User: What surface does this 90-residue minibinder cover on its target, an SH3 domain-containing protein from Streptomyces?

Target: MTDPSCTQGSWVVGTKAVTIRSKASATSTAGGVLYRDHKFTVHKTSGKWRYITDRTTGVKGWVSAKYVYRTAGMCLD

Starting binder: LSKKEIKRKLRLIRKARKIINKLLKDPNPKESELKEVIRRFSKIVGDDDARGAVLYNFYMSSSAKEFLSFVLFELESIEEAYIEELKALN

Co-folded model of the target and the binder:
Amino acid sequence: MTDPSCTQGSWVVGTKAVTIRSKASATSTAGGVLYRDHKFTVHKTSGKWRYITDRTTGVKGWVSAKYVYRTAGMCLD
Amino acid sequence: LSKKEIKRKLRLIRKARKIINKLLKDPNPKESELKEVIRRFSKIVGDDDARGAVLYNFYMSSSAKEFLSFVLFELESIEEAYIEELKALN
């Protein structure tokens, strides 16, 4: 899938803060808040939800893919 | 939650969304109107972190539109989830 002449975009938080949820549902219990300036790792995506670790706080959980997405990548010819 | 409680949550959400949609058409909404959106959201959501994310967005957003759009999306997501829960109780 990866092309050596291409880079993948970075994961970003597209709003100031987003709720980290215990399940991939907006009605599940919140376990934390992922702030725009935090470092984080995305582990997997399930529908409209991404399972992440907030590396700044150590909290793990589900965040909305609307607000956690990759920026555009860059390809060299 | 019980069926009755889910229906009450849905009524609260729909009222809040109506207010937010009206405010999104206002070029210069008042701070008190934005704070009322926070109060209504807080009645719908019981956990501190969800309220905290909304409060942080209130203070840190570049515009009322950015803040209101965030809350509207959150409420739509919660509404969608409650509708699915209600269906599952049948």

Model: Mainly through helices 3 and 4, it covers target strand residues including A17, R21, G32, V33 and Y35, and loops bearing T15, K16, A26, T27, A30, K48, K66 and Y67. All the structures and binding effects here are computed rather than measured.

User: Binder N57, in helix 3, hydrogen-bonds to target T15 and the backbone of K16 and A17. How would N57L change the interaction?

Model: It would weaken it greatly, by prediction, leaving no reliable pose. Leucine's side chain cannot hydrogen-bond, which probably leaves those polar groups unsatisfied.

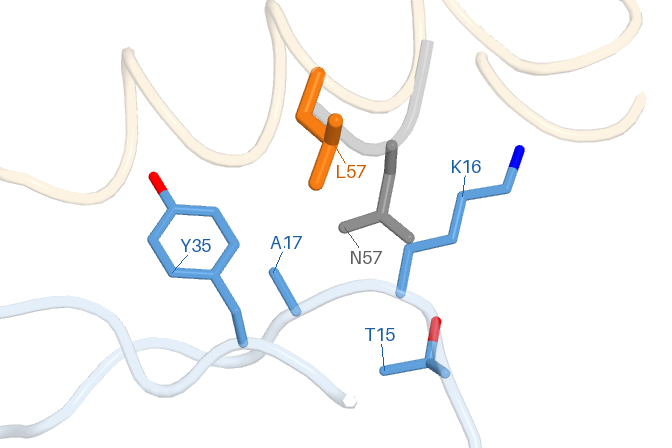
N57L near target T15, K16, A17 and Y35, with the old side chain gray, the new one orange and target residues blue. Dashes in these pictures mark polar contacts in a single prediction; the discussion ignores those that don't recur across predictions.

User: Loop residue S62 grazes target K16. Is the S62K variant a poorer binder than the starting design?

Model: Yes, it is predicted to be poorer. The lysine also only grazes K16, so contacts explain little, though like charges may repel.

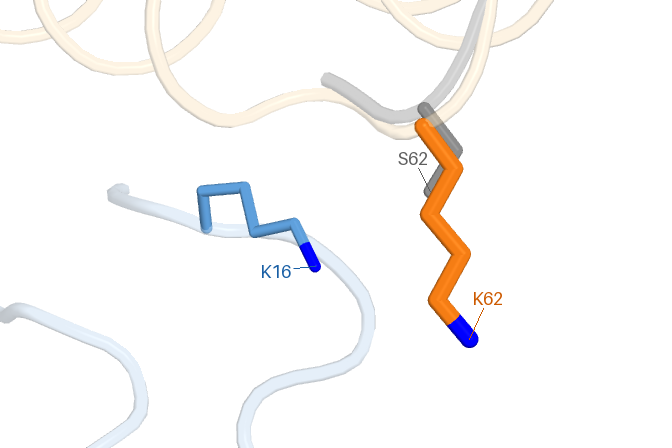
S62K beside target K16.

User: In helix 4, I78 rests against target A26 and E85 hydrogen-bonds to target T27. Identify the impact of I78L/E85L on binding strength.

Model: Predicted strength falls sharply, with no dependable placement. Either the altered branching at 78 or the missing hydrogen bond could be responsible.

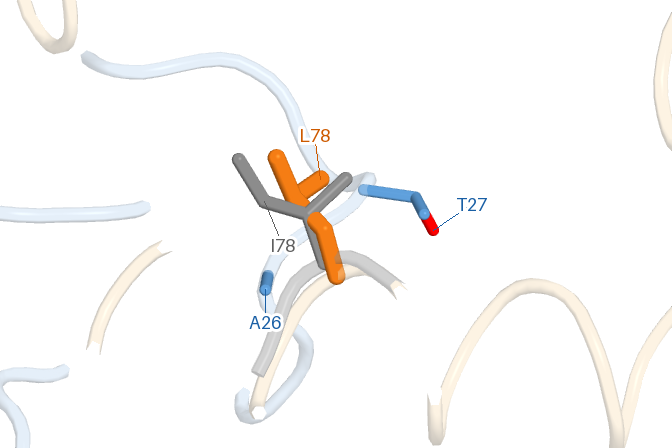
I78L with target A26 and T27.

User: Besides N57 and its hydrogen bonds, helix 4 has S77 brushing target A26 and A81 against T27. How would you describe the impact of N57H/S77D/A81D?

Model: Positive, the predictions say, and this becomes the working design. H57 lies against target T15 and K16 and keeps the bond to A17's backbone. D77 forms a salt bridge with target K66, and D81 bonds to A26's backbone. Binder F73 gains a backbone hydrogen bond to K66, while D49 loses target V33 and F70 loses T15. The new polar pairings plausibly help, but no substitution is isolated.

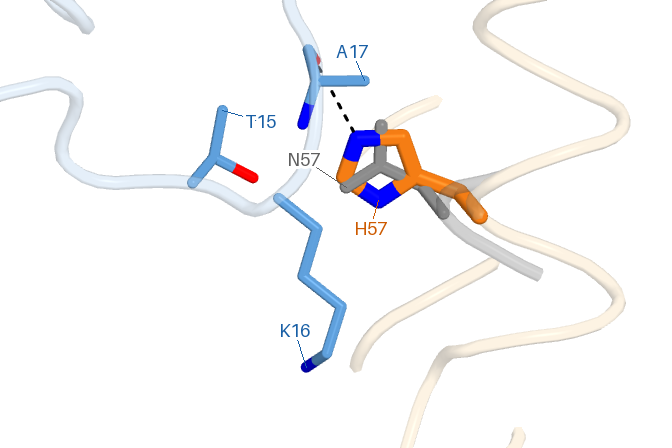
N57H with target T15, K16 and A17.

User: Binder A16, in helix 1, has no steady target contact, A50 in helix 3 skims target T19, R21 and A30, and H57 holds T15 through A17. What would A16L/A50P/H57N do?

Model: It would weaken predicted binding severely, and no trustworthy pose emerges. Proline may distort helix 3, though the other substitutions could contribute.

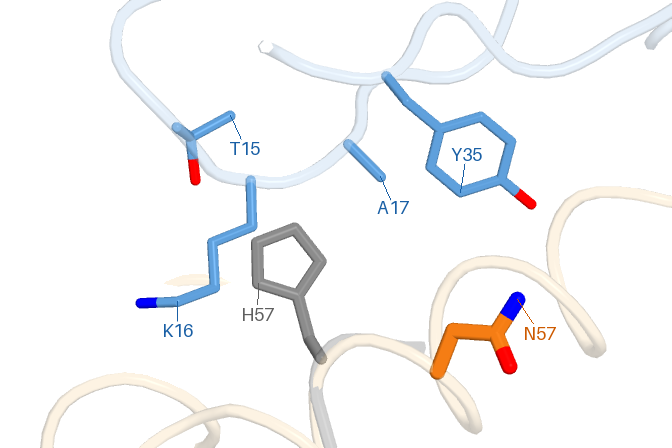
H57N, overlaid on the earlier design's pose, with target T15, K16, A17 and Y35.

User: H57 and D81 bond to the backbone of target A17 and A26, respectively. Is H57N/D81A a poorer binder than the working design?

Model: Yes, poorer in the model. N57 recovers its original bonds, A81 returns to target T27, and binder D49 and F70 regain V33 and T15. Since D77 remains, H57, D81 or both apparently contribute to the earlier gain.

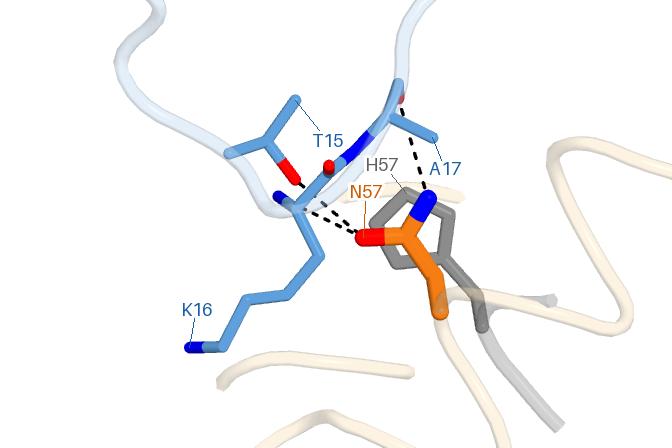
H57N with target T15, K16 and A17.

User: D49, in helix 3, touches target A30 and bonds to G32's backbone. D81 bonds to target A26, and Y82 in helix 4 leans on T27. What is the impact of D49M/D81W/Y82A?

Model: Computed binding strength drops steeply, without a credible pose. Losing both the bond at 81 and the ring at 82 may loosen helix 4.

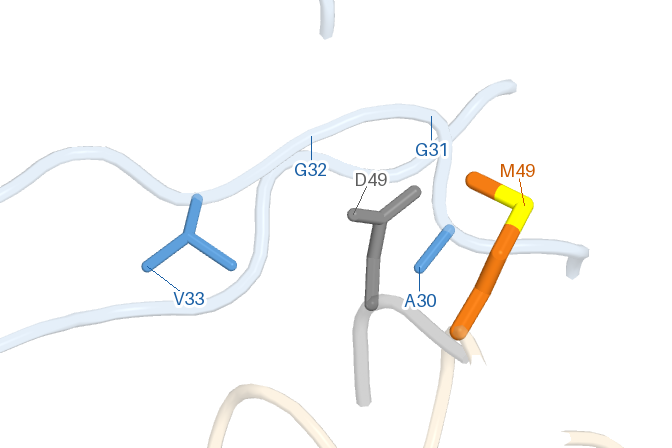
D49M, overlaid on the earlier pose, with target A30, G31, G32 and V33.

User: Loop residue D47 touches target A30, D49 meets A30 and G32, and Y82 meets T27. How would you describe D47F/D49Y/Y82T?

Model: Strongly negative, by prediction, with the binder's position unresolved. The added rings may crowd the target near A30, or the ring at 82 may be missed.

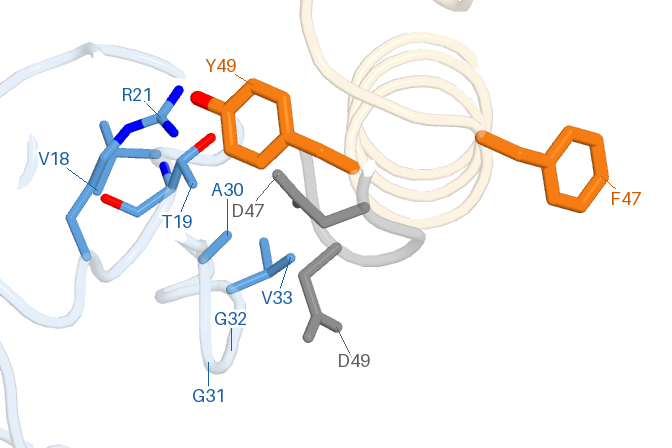
D49Y and D47F, overlaid on the earlier pose, with target residues including R21, A30 and G32.

User: E74, in helix 4, lightly contacts target T19, R21, K66 and Y67, and D81 bonds to A26. How would E74N/D81E change the interaction?

Model: The model expects it to be much weaker and finds no convincing pose. Asparagine removes a negative charge near basic target residues, and the longer glutamate may overshoot A26's backbone. Either could matter.

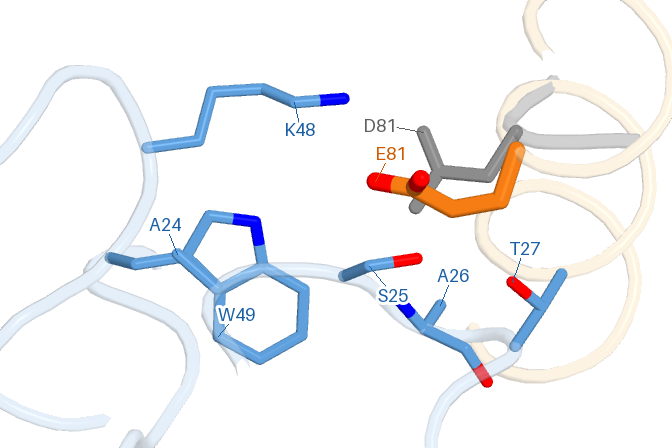
D81E, overlaid on the earlier pose, with target residues including A26, T27 and K48.

User: In helix 4, F73 has a backbone hydrogen bond with target K66, E74 skims R21 and Y67, and I78 touches A26. Is F73Y/E74A/I78T a poorer binder?

Model: Yes, far poorer in prediction, with no settled placement. The backbone bond needn't depend on the side chain, so suspicion falls more on the lost charge at 74 or the smaller, polar residue at 78.

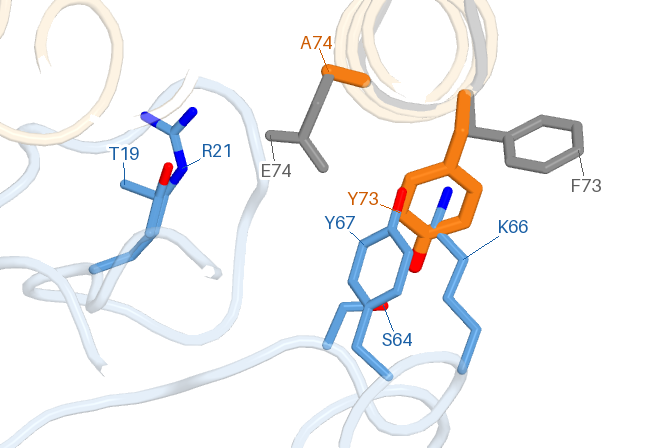
F73Y and E74A, overlaid on the earlier pose, with target T19, R21, S64, K66 and Y67.

User: Y82 leans on target T27. Identify the impact of Y82L alone.

Model: Predicted binding strength decreases greatly. Leucine still touches T27, so the contacts don't explain it. Tyrosine's broad ring or its hydroxyl may supply something leucine lacks.

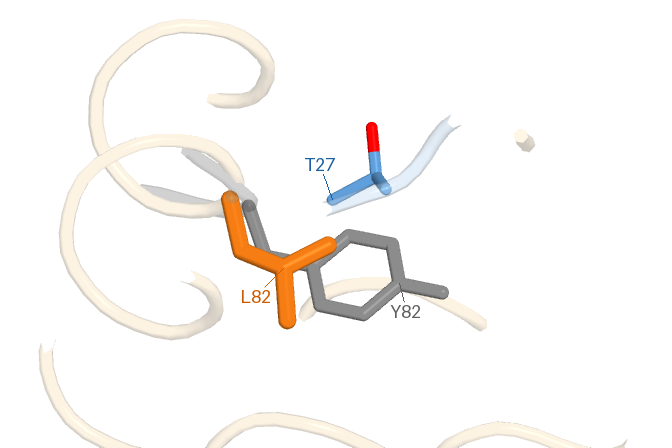
Y82L beside target T27.

User: D47 touches target A30, D49 meets A30 and G32, and I78 rests on A26. How would you describe D47R/D49E/I78S?

Model: Very negative, most likely, as the model cannot place the binder reliably. Arginine brings positive charge near target R21 and serine gives up nonpolar bulk, but the effects can't be separated.

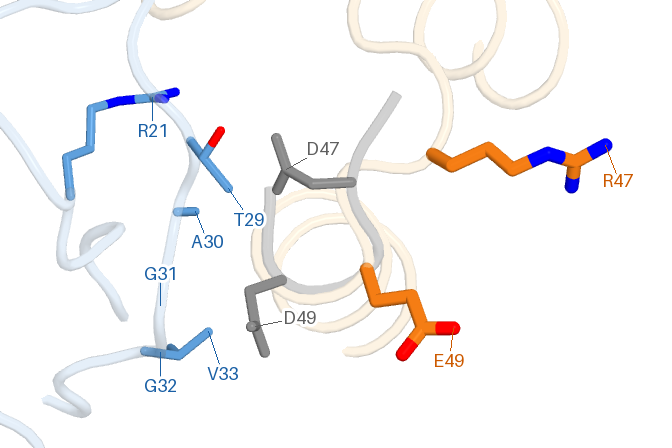
D49E and D47R with target R21 and T29 through V33.

User: F70, in helix 4, lies against target Y67, and Y82 against T27. How would F70W/Y82F change things?

Model: It would weaken the predicted interaction. Yet W70 reaches target T15 as well as Y67, F82 keeps T27, binder E74 gains a salt bridge with R21, and D77 settles against K66. The contacts don't account for the decline, though tryptophan's bulk or the missing hydroxyl might.

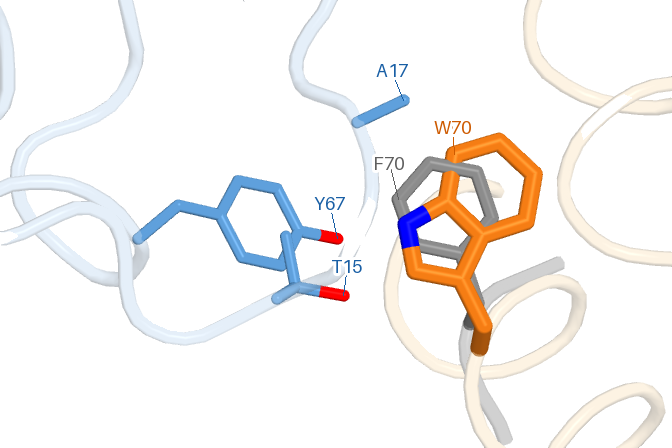
F70W with target T15, A17 and Y67.

User: I78 rests against target A26. Is I78H a poorer binder than the working design?

Model: Yes, it is expected to be much poorer, with no reliable pose. A polar ring probably fits badly where isoleucine meets alanine's methyl group.

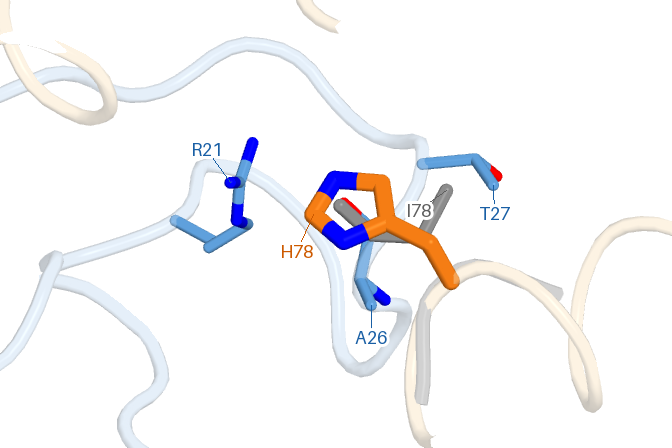
I78H with target R21, A26 and T27.

User: D49 meets target A30 and G32, F73 has its backbone bond with K66, and E74 skims R21 and Y67. What is the impact of D49L/F73I/E74I?

Model: Modelled binding strength falls sharply, and the placement is uncertain. As in the other variants at 74, the glutamate is lost, which is suggestive but doesn't identify the cause.

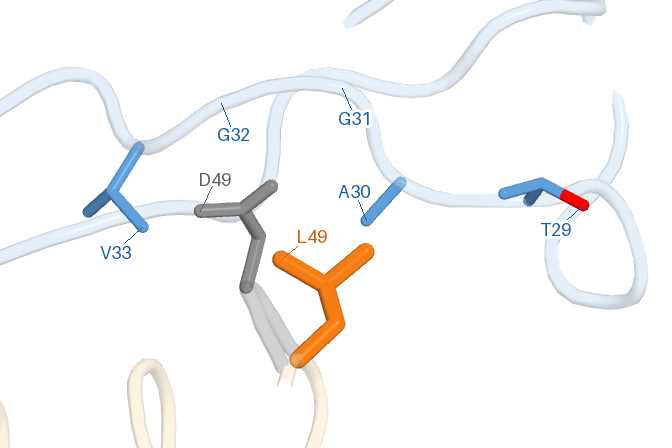
D49L, overlaid on the earlier pose, with target T29 through V33.

User: A50 sits just within reach of target T19, R21 and A30. How would you describe A50R?

Model: Strongly negative, by prediction, with no dependable pose. A long, positive side chain probably lacks room here and may repel R21.

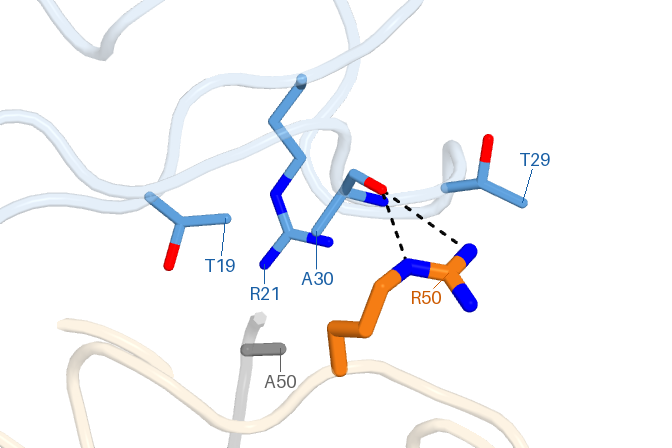
A50R with target T19, R21, T29 and A30.

User: D47 touches target A30, and F70 touches Y67. How would D47T/F70V change the interaction?

Model: It would weaken it greatly in the model, which gives no clear pose. Valine may be too short to reach Y67, and threonine removes a negative charge near target R21.

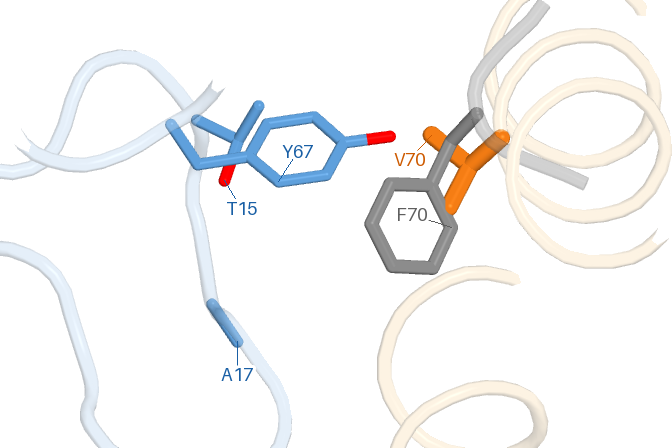
F70V with target T15, A17 and Y67.

User: D49 touches target A30 and G32 and bonds to G32's backbone. Is D49L alone a poorer binder?

Model: No, it is predicted to be better, and it becomes the working design. L49 gives up the hydrogen bond and nestles against target A30 and G31. Binder D48 gains a salt bridge with R21 and a bond to A30's backbone, while D47, A53 and M60 lose target A30, V33 and K16, respectively. Leucine may suit these small residues while being less costly to bury than aspartate. The loss with D49L/F73I/E74I therefore probably arose at 73 or 74.

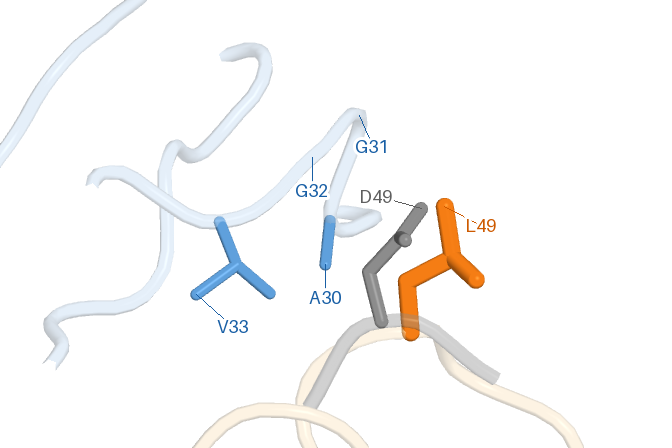
D49L with target A30, G31, G32 and V33.

User: A53, in helix 3, touches target A17, and F73 has its backbone bond with K66. Identify the impact of A53V/F73D.

Model: Predicted binding strength increases, and both substitutions are carried forward. V53 spans target A17, V18, T19 and V33, while D73 keeps the backbone bond and touches Y67. Binder D47 takes over the bond to A30 from D48, which also loses R21, and M60 regains K16. Valine may fill the space better, and aspartate may suit the nearby lysine, but neither is tested alone.

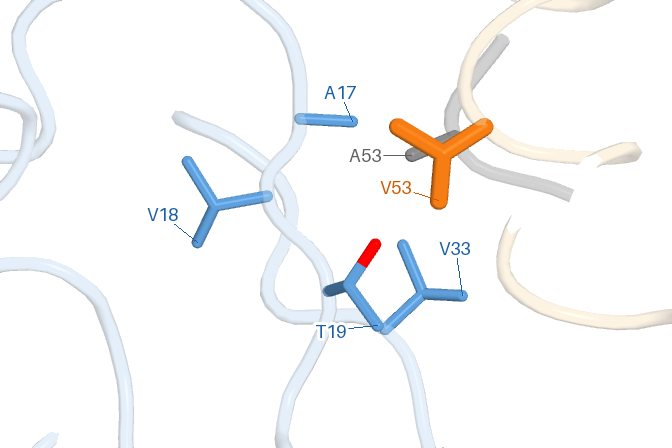
A53V with target A17, V18, T19 and V33.

User: Which design comes out best overall?

Model: That last one, carrying D49L/A53V/N57H/F73D/S77D/A81D. It is predicted to bind far better than the start, with a confidently modelled interface.

Final binder: LSKKEIKRKLRLIRKARKIINKLLKDPNPKESELKEVIRRFSKIVGDDLARGVVLYHFYMSSSAKEFLSFVLDELEDIEEDYIEELKALN

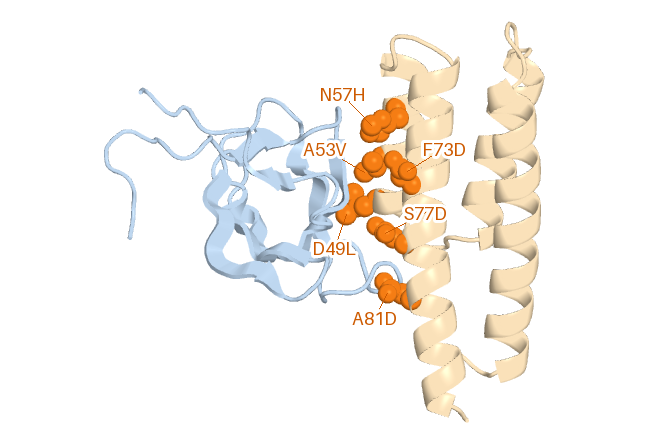
The final complex, with the target pale blue, the binder pale orange and side chains that differ from the start as orange spheres.

User: What does this target want from a binder?

Model: Along helix 3, the predictions favor nonpolar side chains over the target's strands: leucine at 49 against A30 and G31, and valine at 53, a gain shared with F73D. Position 57 seems to need a hydrogen bond to target A17's backbone. Binder Y56 and M60 flank target K16, though neither is varied.

Along helix 4, they favor acidic residues facing the target's lysines, with E66 pairing with K16, D77 with K66 and E80 with K48. Binder F70, D73 and E74 gather around target Y67, while I78, D81, Y82 and E85 hold the A26 and T27 loop. Support for keeping D47, F70, E74 and E85 is less direct, since they change only in combinations.

The clearest things to avoid, by prediction, are leucine at 57 or 82, histidine at 78, and positive charge at 50 or 62, near target R21 and K16.